Client: The target is a flavin reductase from Micromonospora. The site is a largely greasy helical surface with polar and charged groups scattered across it, so a binder must cover the nonpolar parts without stranding the polar ones.

The target sequence is: MIARPRPHLPMRPAWLCRNCAAPWPCGPAQLALAAEFYGHSIALAFYLAASMQEAIDDAYGLGLCPDLPALHARFLGWLSLARRSHR

The starting 66-residue minibinder is: SKSERAREELRRLFQAAKSEILAKIRARRASSEDDDEDEDDDDELLDFAIESFRSLLDSFARRVAA

The predicted pose of the binder on its target:
């Protein structure tokens, strides 16, 4: 048996990381996504916006009142900072 | 139900925002004769996309609160 790191993927409907239980995208997920979408930041933005839409929808399905400014910052807010870090 | 109407409105607003961003990309591509349009690393387009999604959520929150 080889122990492999669990991928930092979201667990729905709570949208916690399956590996570290932090709110997804966690720090490691952000790094992995930035590497995967290197040079393709608009595609990454669309991917994360779609994930955010699903998270908002899941929150409504649970009877919650999602904090929309916080979800925007969580899913999309790090993208401009990550780009500046790529020097 | 109220929840179902909110979820349908959100879906519609996301589609509209995506369409707006794609139209912006096409307009930039149409006005550029010498840029490599295959690269998706334009900081101004990224900022436009992020702000477009923020604006849609703000509009949605106002409609839900009304």
């Amino acid at each position: 048996m080889i122990a492999r790191p669990r991928p930092h993927l979201p667990m729905r409907p709570a949208w916690l990381c399956r590996n570290c239980a932090a709110p997804w995208p966690c720090g490691p997920a952000q790094l992995a996504l930035a590497a995967e979408f290197y040079g393709h930041s608009i595609a990454l933005a669309f991917y994360l916006a779609a994930s955010m839409q699903e998270a908002i929808d899941d929150a409504y399905g649970l009877g919650l009142c999602p904090d929309l400014p916080a979800l925007h910052a969580r899913f999309l807010g790090w993208l401009s900072l990550a780009r500046r870090s790529h020097r | 139900s109220k929840s179902e109407r909110a979820r349908e409105e959100l879906r519609r607003l996301f589609q509209a925002a995506k369409s707006e961003i794609l139209a912006k990309i096409r307009a930039r591509r149409a006005s550029s004769e010498d840029d490599d349009e295959d690269e998706d690393d334009d900081d101004e387009l990224l900022d436009f996309a992020i702000e477009s999604f923020r604006s849609l959520l703000d509009s949605f929150a106002r409609r839900v609160a009304a």

Consultant: Every structure and effect here is a model's prediction, plausible but unconfirmed by experiment. The binder presents two helices joined by an acidic loop. All mutations are in the binder, and each variant is compared with the parent sequence, the best design so far.

Client: Binder S3 grazes target Y60, binder R7 contacts that ring and forms a salt bridge with target D57, and binder L57 rests on target M52 and H72. Do S3L, R7H and L57M cost us any binding?

Consultant: No, predicted binding improves, and this becomes the parent sequence. In the first helix, L3 covers target Y60 and G63, while H7 hydrogen-bonds to target D57 and stays against Y60. In the second, M57 meets target L68 and H72. Better nonpolar coverage may explain the gain, but no mutation can be credited alone.

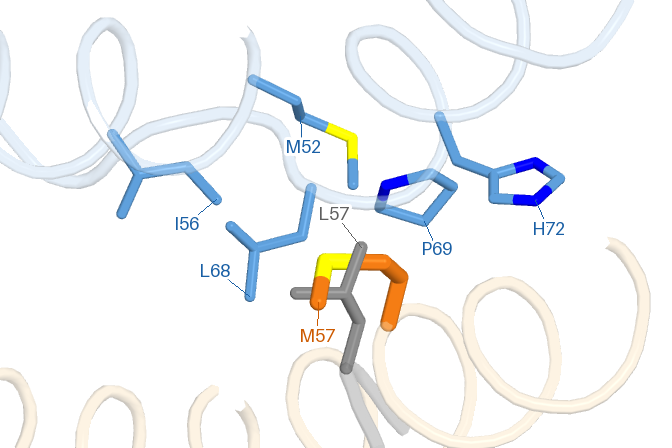
L57M near target M52, L68 and H72, with the old side chain gray, the new one orange and target residues blue. The close-ups each come from a single predicted structure, whose polar contacts are dashed; the text counts only contacts that most of the models share.

Client: In the second helix, L46 touches target S41, I50 touches target L79 and H72, and F53 touches target A49 and L76. Do L46S, I50L and F53L strengthen or weaken the complex?

Consultant: They are predicted to weaken it greatly, leaving no reliable binding arrangement. Serine and a smaller replacement for phenylalanine both remove nonpolar bulk, which probably undermines this face of the helix.

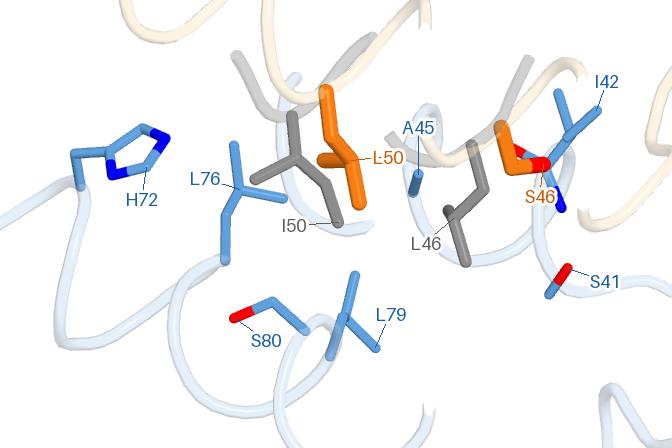
L46S and I50L laid onto the earlier design's pose, near target S41, I42, H72 and L79.

Client: Binder A6 brushes target Y60, loop residue D41 contacts target G39 and S41, and binder A61 meets target P69. With A6V, D41N and A61F, would binding get stronger?

Consultant: No, it is expected to stay about the same. V6 leans on target Y60, N41 keeps the aspartate's contacts, and F61 spreads over target D67, L68 and P69. Extra contact at these edges apparently adds little.

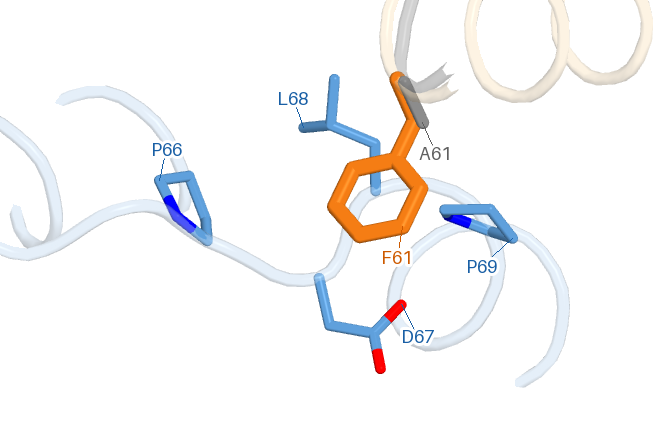
A61F beside target D67, L68 and P69.

Client: Binder D40 lies against target H40 and I42, hydrogen-bonding along S41 to A43, and binder D43 touches target R83. Would D40A and D43P compromise the hold?

Consultant: Unlikely; the modelled hold is about the same. A40 only skims target G39 and H40, and P43 has no lasting contact, suggesting that the original contacts are dispensable.

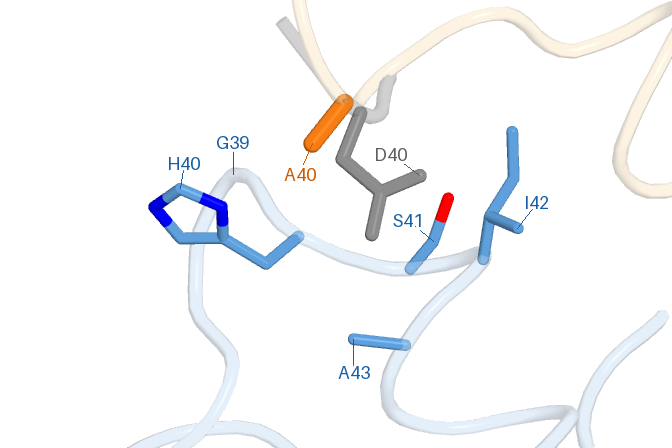
D40A beside target G39, H40, S41, I42 and A43.

Client: Binder H7 contacts target D57 and Y60, while binder F14 covers target A49, M52 and Q53. Does the H7L, F14Q variant bind more tightly or more loosely?

Consultant: More loosely, by prediction. L7 keeps target Y60 but cannot hydrogen-bond to D57. Q14 bonds to the backbone of target A49 but leaves M52 and Q53. Either loss could contribute.

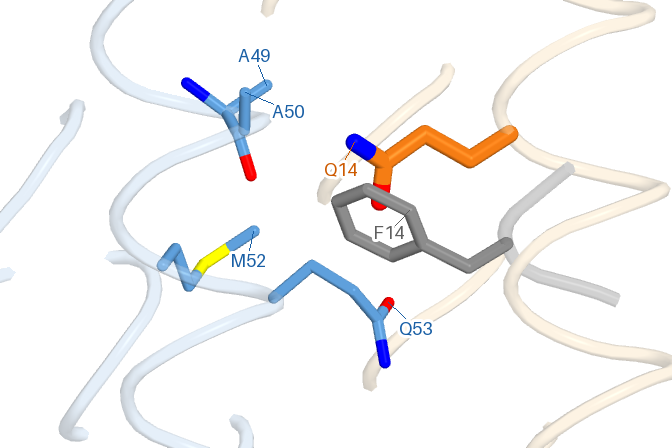
F14Q beside target A49, M52 and Q53.

Client: Binder L3 lies on target Y60 and G63, and binder L10 on target I56 and L68. Do L3K and L10M cost us anything?

Consultant: Yes, a large loss of binding is predicted. K3 retains only target Y60, and M10 trades target I56 for Y60 while keeping L68. Uncovering the greasy I56 may hurt, though the lysine could share the blame.

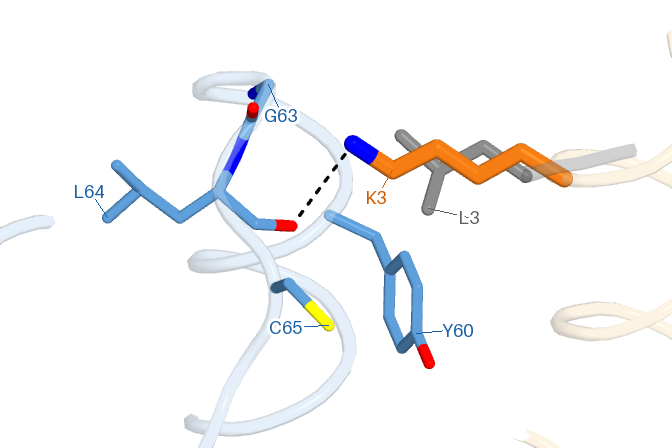
L3K beside target Y60 and G63.

Client: Binder A6 has only a glancing contact with target Y60, and binder D43 sits against target R83. What do A6I and D43P do to the complex?

Consultant: They weaken it in the model, although I6 settles on target Y60 and P43 touches R83. D43P was tolerated alongside D40A, so suspicion falls on the isoleucine or the combination, but the contacts offer no clear explanation.

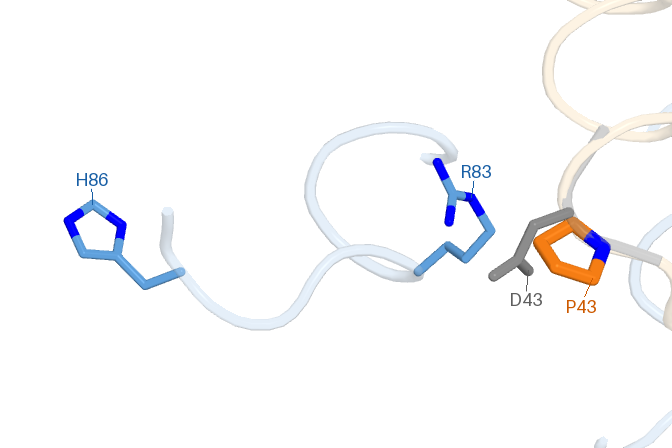
D43P near target R83 and H86.

Client: Binder L3 covers target Y60 and G63. In the loop, D38 has no stable partner and D40 grips target H40 to A43. Would L3R, D38E and D40S make binding stronger?

Consultant: No, predicted binding is about level. R3 keeps the leucine's contacts and hydrogen-bonds to the backbone of target Y60 and L64, while E38 and S40 find no lasting partner. Arginine's long stem and polar tip seem to suit this spot.

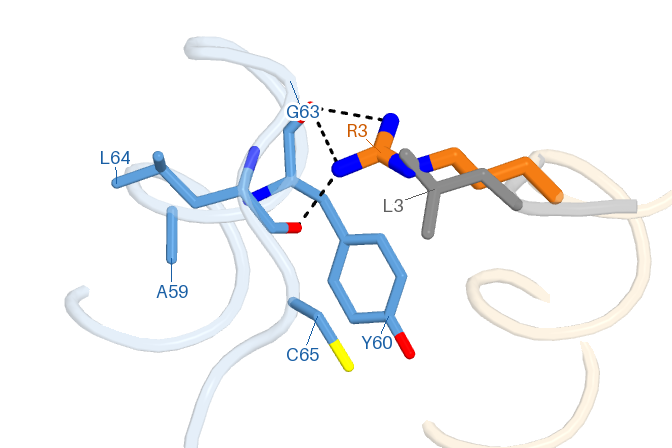
L3R beside target Y60, G63 and L64.

Client: Binder D40 and D41 contact the target stretch from G39 to A43, and binder D43 meets target R83. Would D40H, D41S and D43H loosen the hold?

Consultant: Probably not; the computed hold barely changes. The new residues at 40 and 41 disengage, while binder H43 stays against target R83. These acidic side chains appear to contribute little.

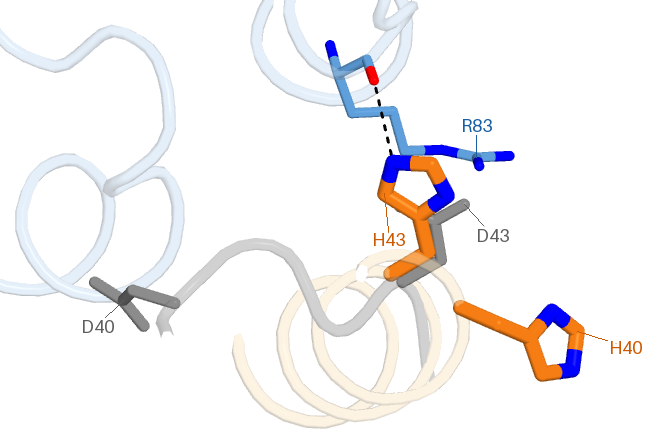
D40H and D43H, with the old binder laid onto the new pose and target R83 drawn.

Client: Binder F14 sits on target A49, M52 and Q53, and binder R54 rests against target H72 with a backbone hydrogen bond. Is the F14Y, R54H variant tighter or looser?

Consultant: Neither; it is predicted to bind about as well. Y14 leaves target M52 but bonds to the backbone of A50, perhaps an even trade. H54 preserves the contacts with target H72, and a backbone bond need not depend on arginine.

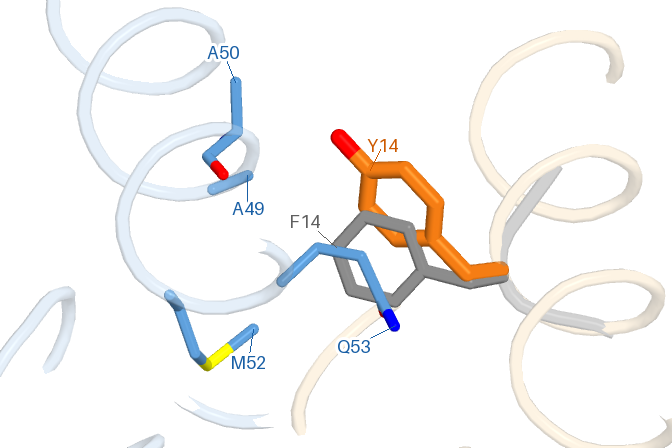
F14Y beside target A49, A50, M52 and Q53.

Client: Binder L3 touches target Y60 and G63, while binder D38 has no consistent contact. Is there a cost to L3Y and D38E?

Consultant: No cost; modelled binding holds. Y3 extends to target L64 and C65, and E38 grazes target G39 and H40. There seems to be room for a ring at position 3, without evident reward.

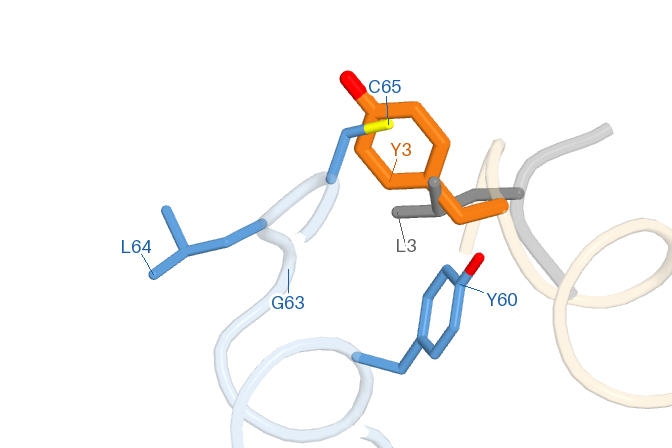
L3Y beside target Y60, G63, L64 and C65.

Client: Binder D40 runs along target H40 to A43, and binder I50 touches target L79 and bonds through its backbone to H72. Do D40E and I50Y strengthen or weaken the complex?

Consultant: They do neither, according to the prediction. E40 keeps part of the aspartate's bonding. Y50 retains the backbone bond and exchanges target L79 for contact with H72, L76 and G77, so one patch may substitute for another.

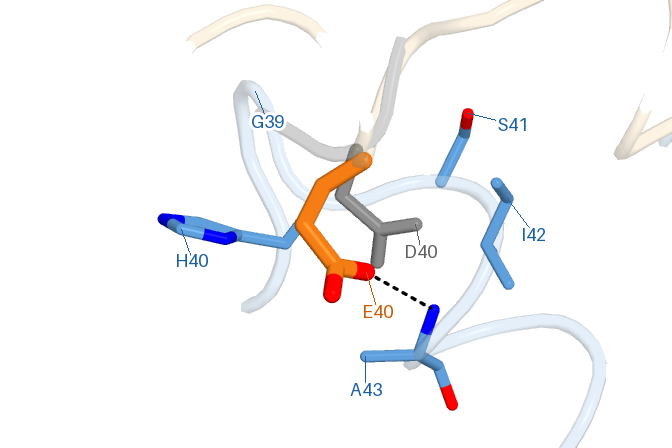
D40E beside target H40, S41, I42 and A43.

Client: Take those same residues, D40 by target H40 to A43 and I50 by target H72 and L79. With D40K and I50L, would binding get stronger?

Consultant: No, it should remain similar in the model. K40 merely brushes target G39, while L50 meets target L76 and L79 and keeps the backbone bond. Leucine's acceptability here points to L46S or F53L in the earlier collapse.

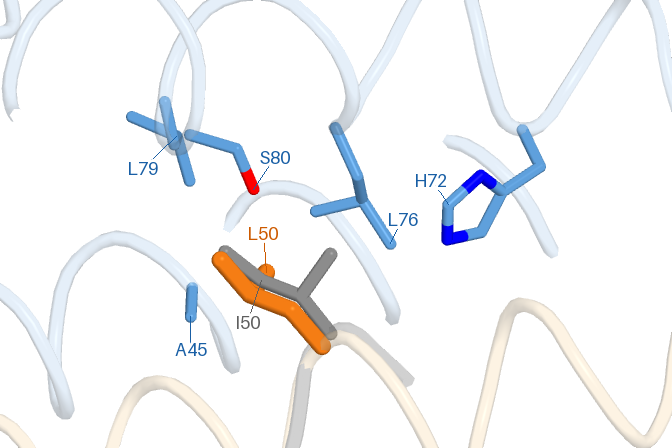
I50L beside target H72, L76 and L79.

Client: Binder F14 contacts target A49, M52 and Q53, and binder L22 rests on target F46. Would F14M and L22H compromise the hold?

Consultant: Unlikely; the predicted hold is much the same. M14 touches only target Q53, and H22 stays on F46. Position 14 apparently needs no ring, although the two mutations could offset each other.

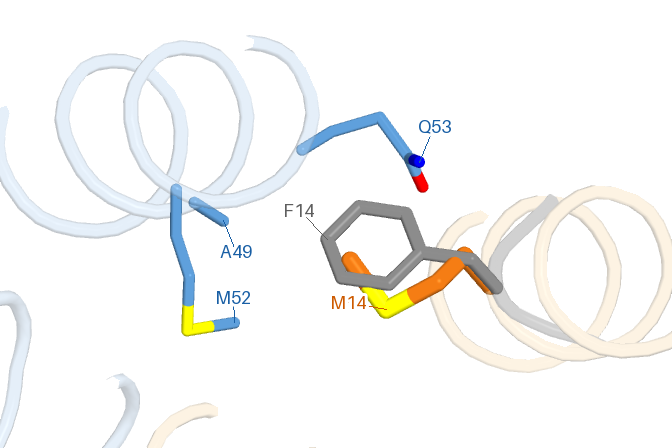
F14M beside target A49, M52 and Q53.

Client: Binder D40 engages target H40 to A43, and binder R54 lies on and bonds to target H72. Does D40E with R54P bind more tightly or more loosely?

Consultant: Far more loosely, the model suggests, with no dependable placement on the target. D40E was tolerated before, so proline is the likely cause. It lacks a backbone NH and tends to kink a helix, here in the middle of the binding face.

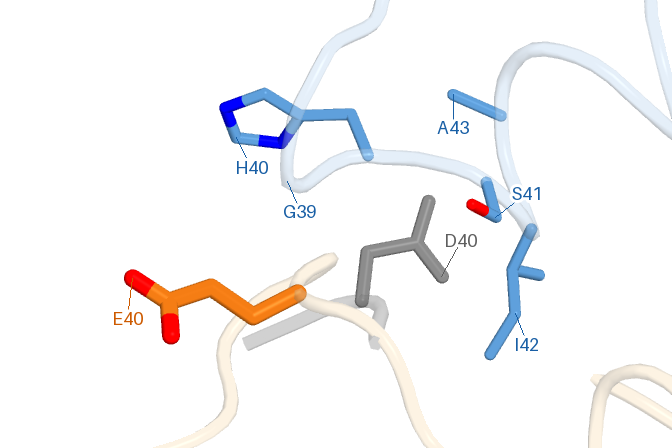
D40E with target H40, S41, I42 and A43.

Client: Binder D38 has no regular partner, binder D58 skims target P69, and binder A61 rests on that proline. Do D38N, D58E and A61L cost us binding?

Consultant: Yes, predicted binding drops. L61 adds target L68, while N38 and E58 stay unengaged. Elsewhere, binder L3 leaves target G63 and binder D40 leaves target I42. The binder may shift, but bulk at 61 alone is a poor explanation, since phenylalanine was accommodated.

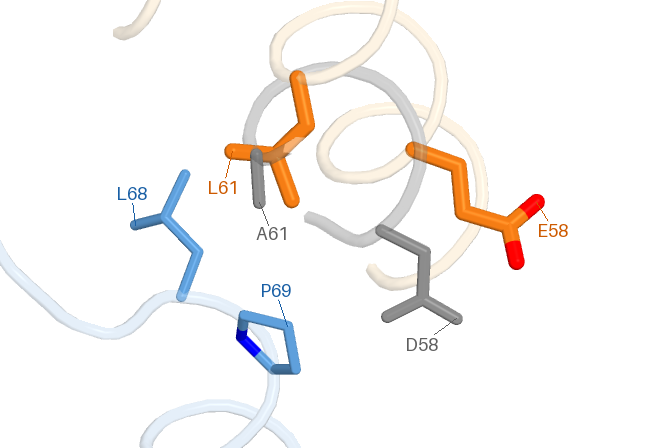
A61L and D58E near target L68 and P69.

Client: Binder H7 hydrogen-bonds to target D57 and lies against Y60, whereas binder E51 has no stable target contact. Do H7L and E51A strengthen or weaken the complex?

Consultant: They weaken it sharply in the prediction. L7 keeps only target Y60, A51 remains unengaged, and binder L3, L10 and A61 all lose contacts. Both variants with H7L fare worse, suggesting that target D57 wants a polar partner here, though neither isolates the mutation.

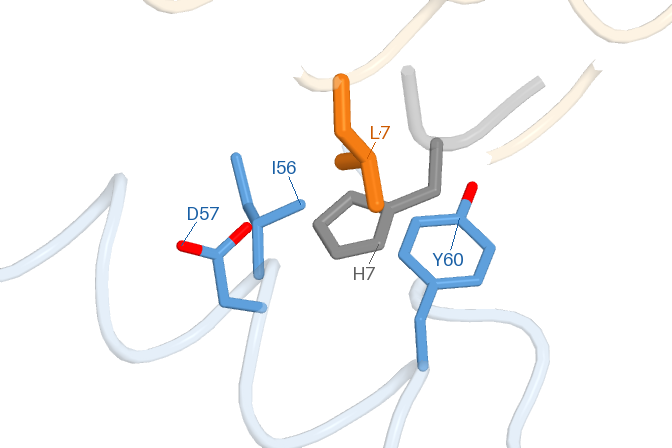
H7L beside target I56, D57 and Y60.

Client: Binder L3 sits on target Y60 and G63, and binder R54 on target H72. Would L3M and R54H make binding stronger?

Consultant: No, it is expected to weaken instead. Both new residues keep their predecessors' contacts, and binder D40 loses target I42, as it also does in neutral variants. The contacts leave this decline unexplained.

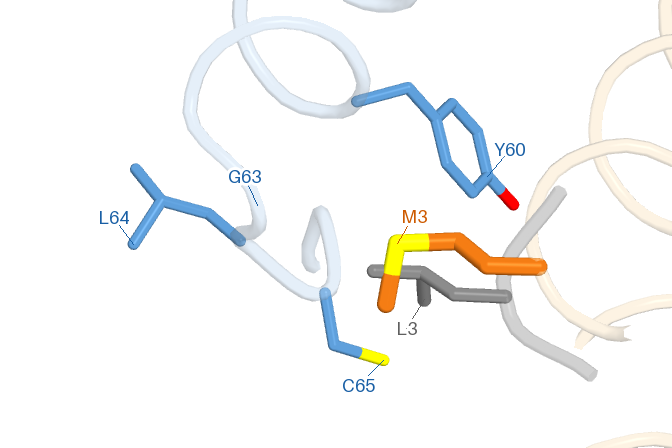
L3M beside target Y60 and G63.

Client: Binder F14 covers target A49, M52 and Q53, and loop residue E39 has no lasting contact. Would F14M and E39L compromise the hold?

Consultant: Unlikely; the predicted hold tightens, and this becomes the parent sequence. M14 touches target Q53 and L39 grazes target I42, while binder D40 and L45 lose their packing against I42. Removing a charge from the acidic loop may help, but F14M was neutral only in company with L22H, so the credit remains uncertain.

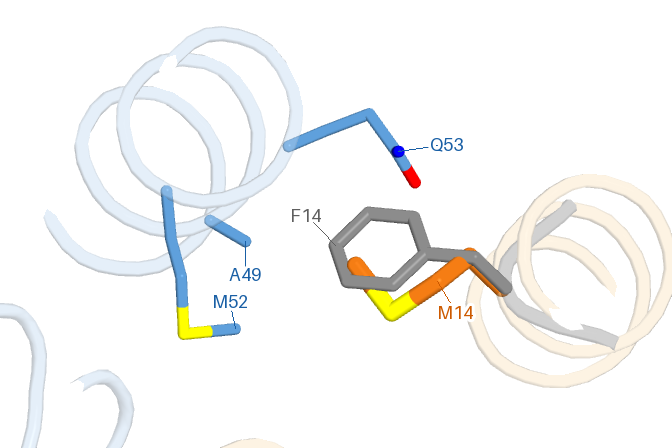
F14M with target A49, M52 and Q53.

Client: Which design is best overall?

Consultant: That one. It carries S3L, R7H, F14M, E39L and L57M, and is predicted to bind far better than the starting design.

Its sequence is: SKLERAHEELRRLMQAAKSEILAKIRARRASSEDDDEDLDDDDELLDFAIESFRSLMDSFARRVAA

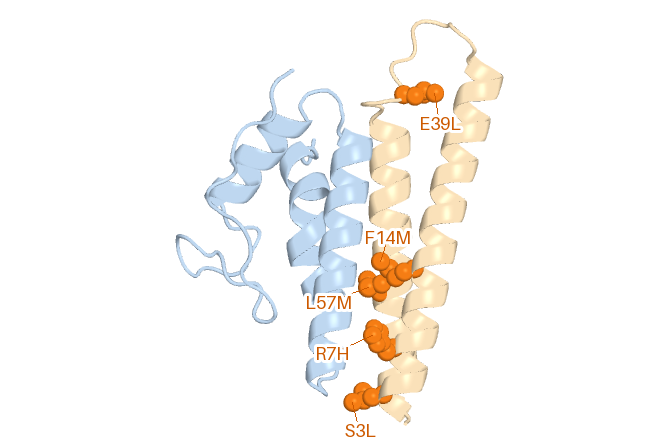
The final complex, with the target pale blue, the binder pale orange and the side chains that differ from the start as orange spheres.

Client: What does this target want from a binder?

Consultant: The predictions favor two intact helices with nonpolar binding faces and well-placed polar groups. On the first, they favor leucine at 3 over target Y60 and G63, with arginine or tyrosine tolerated, a hydrogen-bond donor such as histidine at 7 for target D57, and leucine at 10 for target I56 and L68. Methionine or an aromatic ring suits 14, and binder K18, I21 and L22 cover target F46.

On the second, they favor large nonpolar side chains: L46 against target I42, isoleucine, leucine or tyrosine at 50, F53 against target A49 and L76, and M57 against target L68 and H72. Binder R11 pairs with target D57, and binder D43 and D47 with target R83, though D43 appears replaceable. The loop accepts many substitutions, with leucine at 39 in the best design.

The predictions disfavor proline at 54, leucine at 7, shrinking 46 and 53 together, and the L3K, L10M pair. Added bulk at 6 or 61 brings more contact but no predicted gain.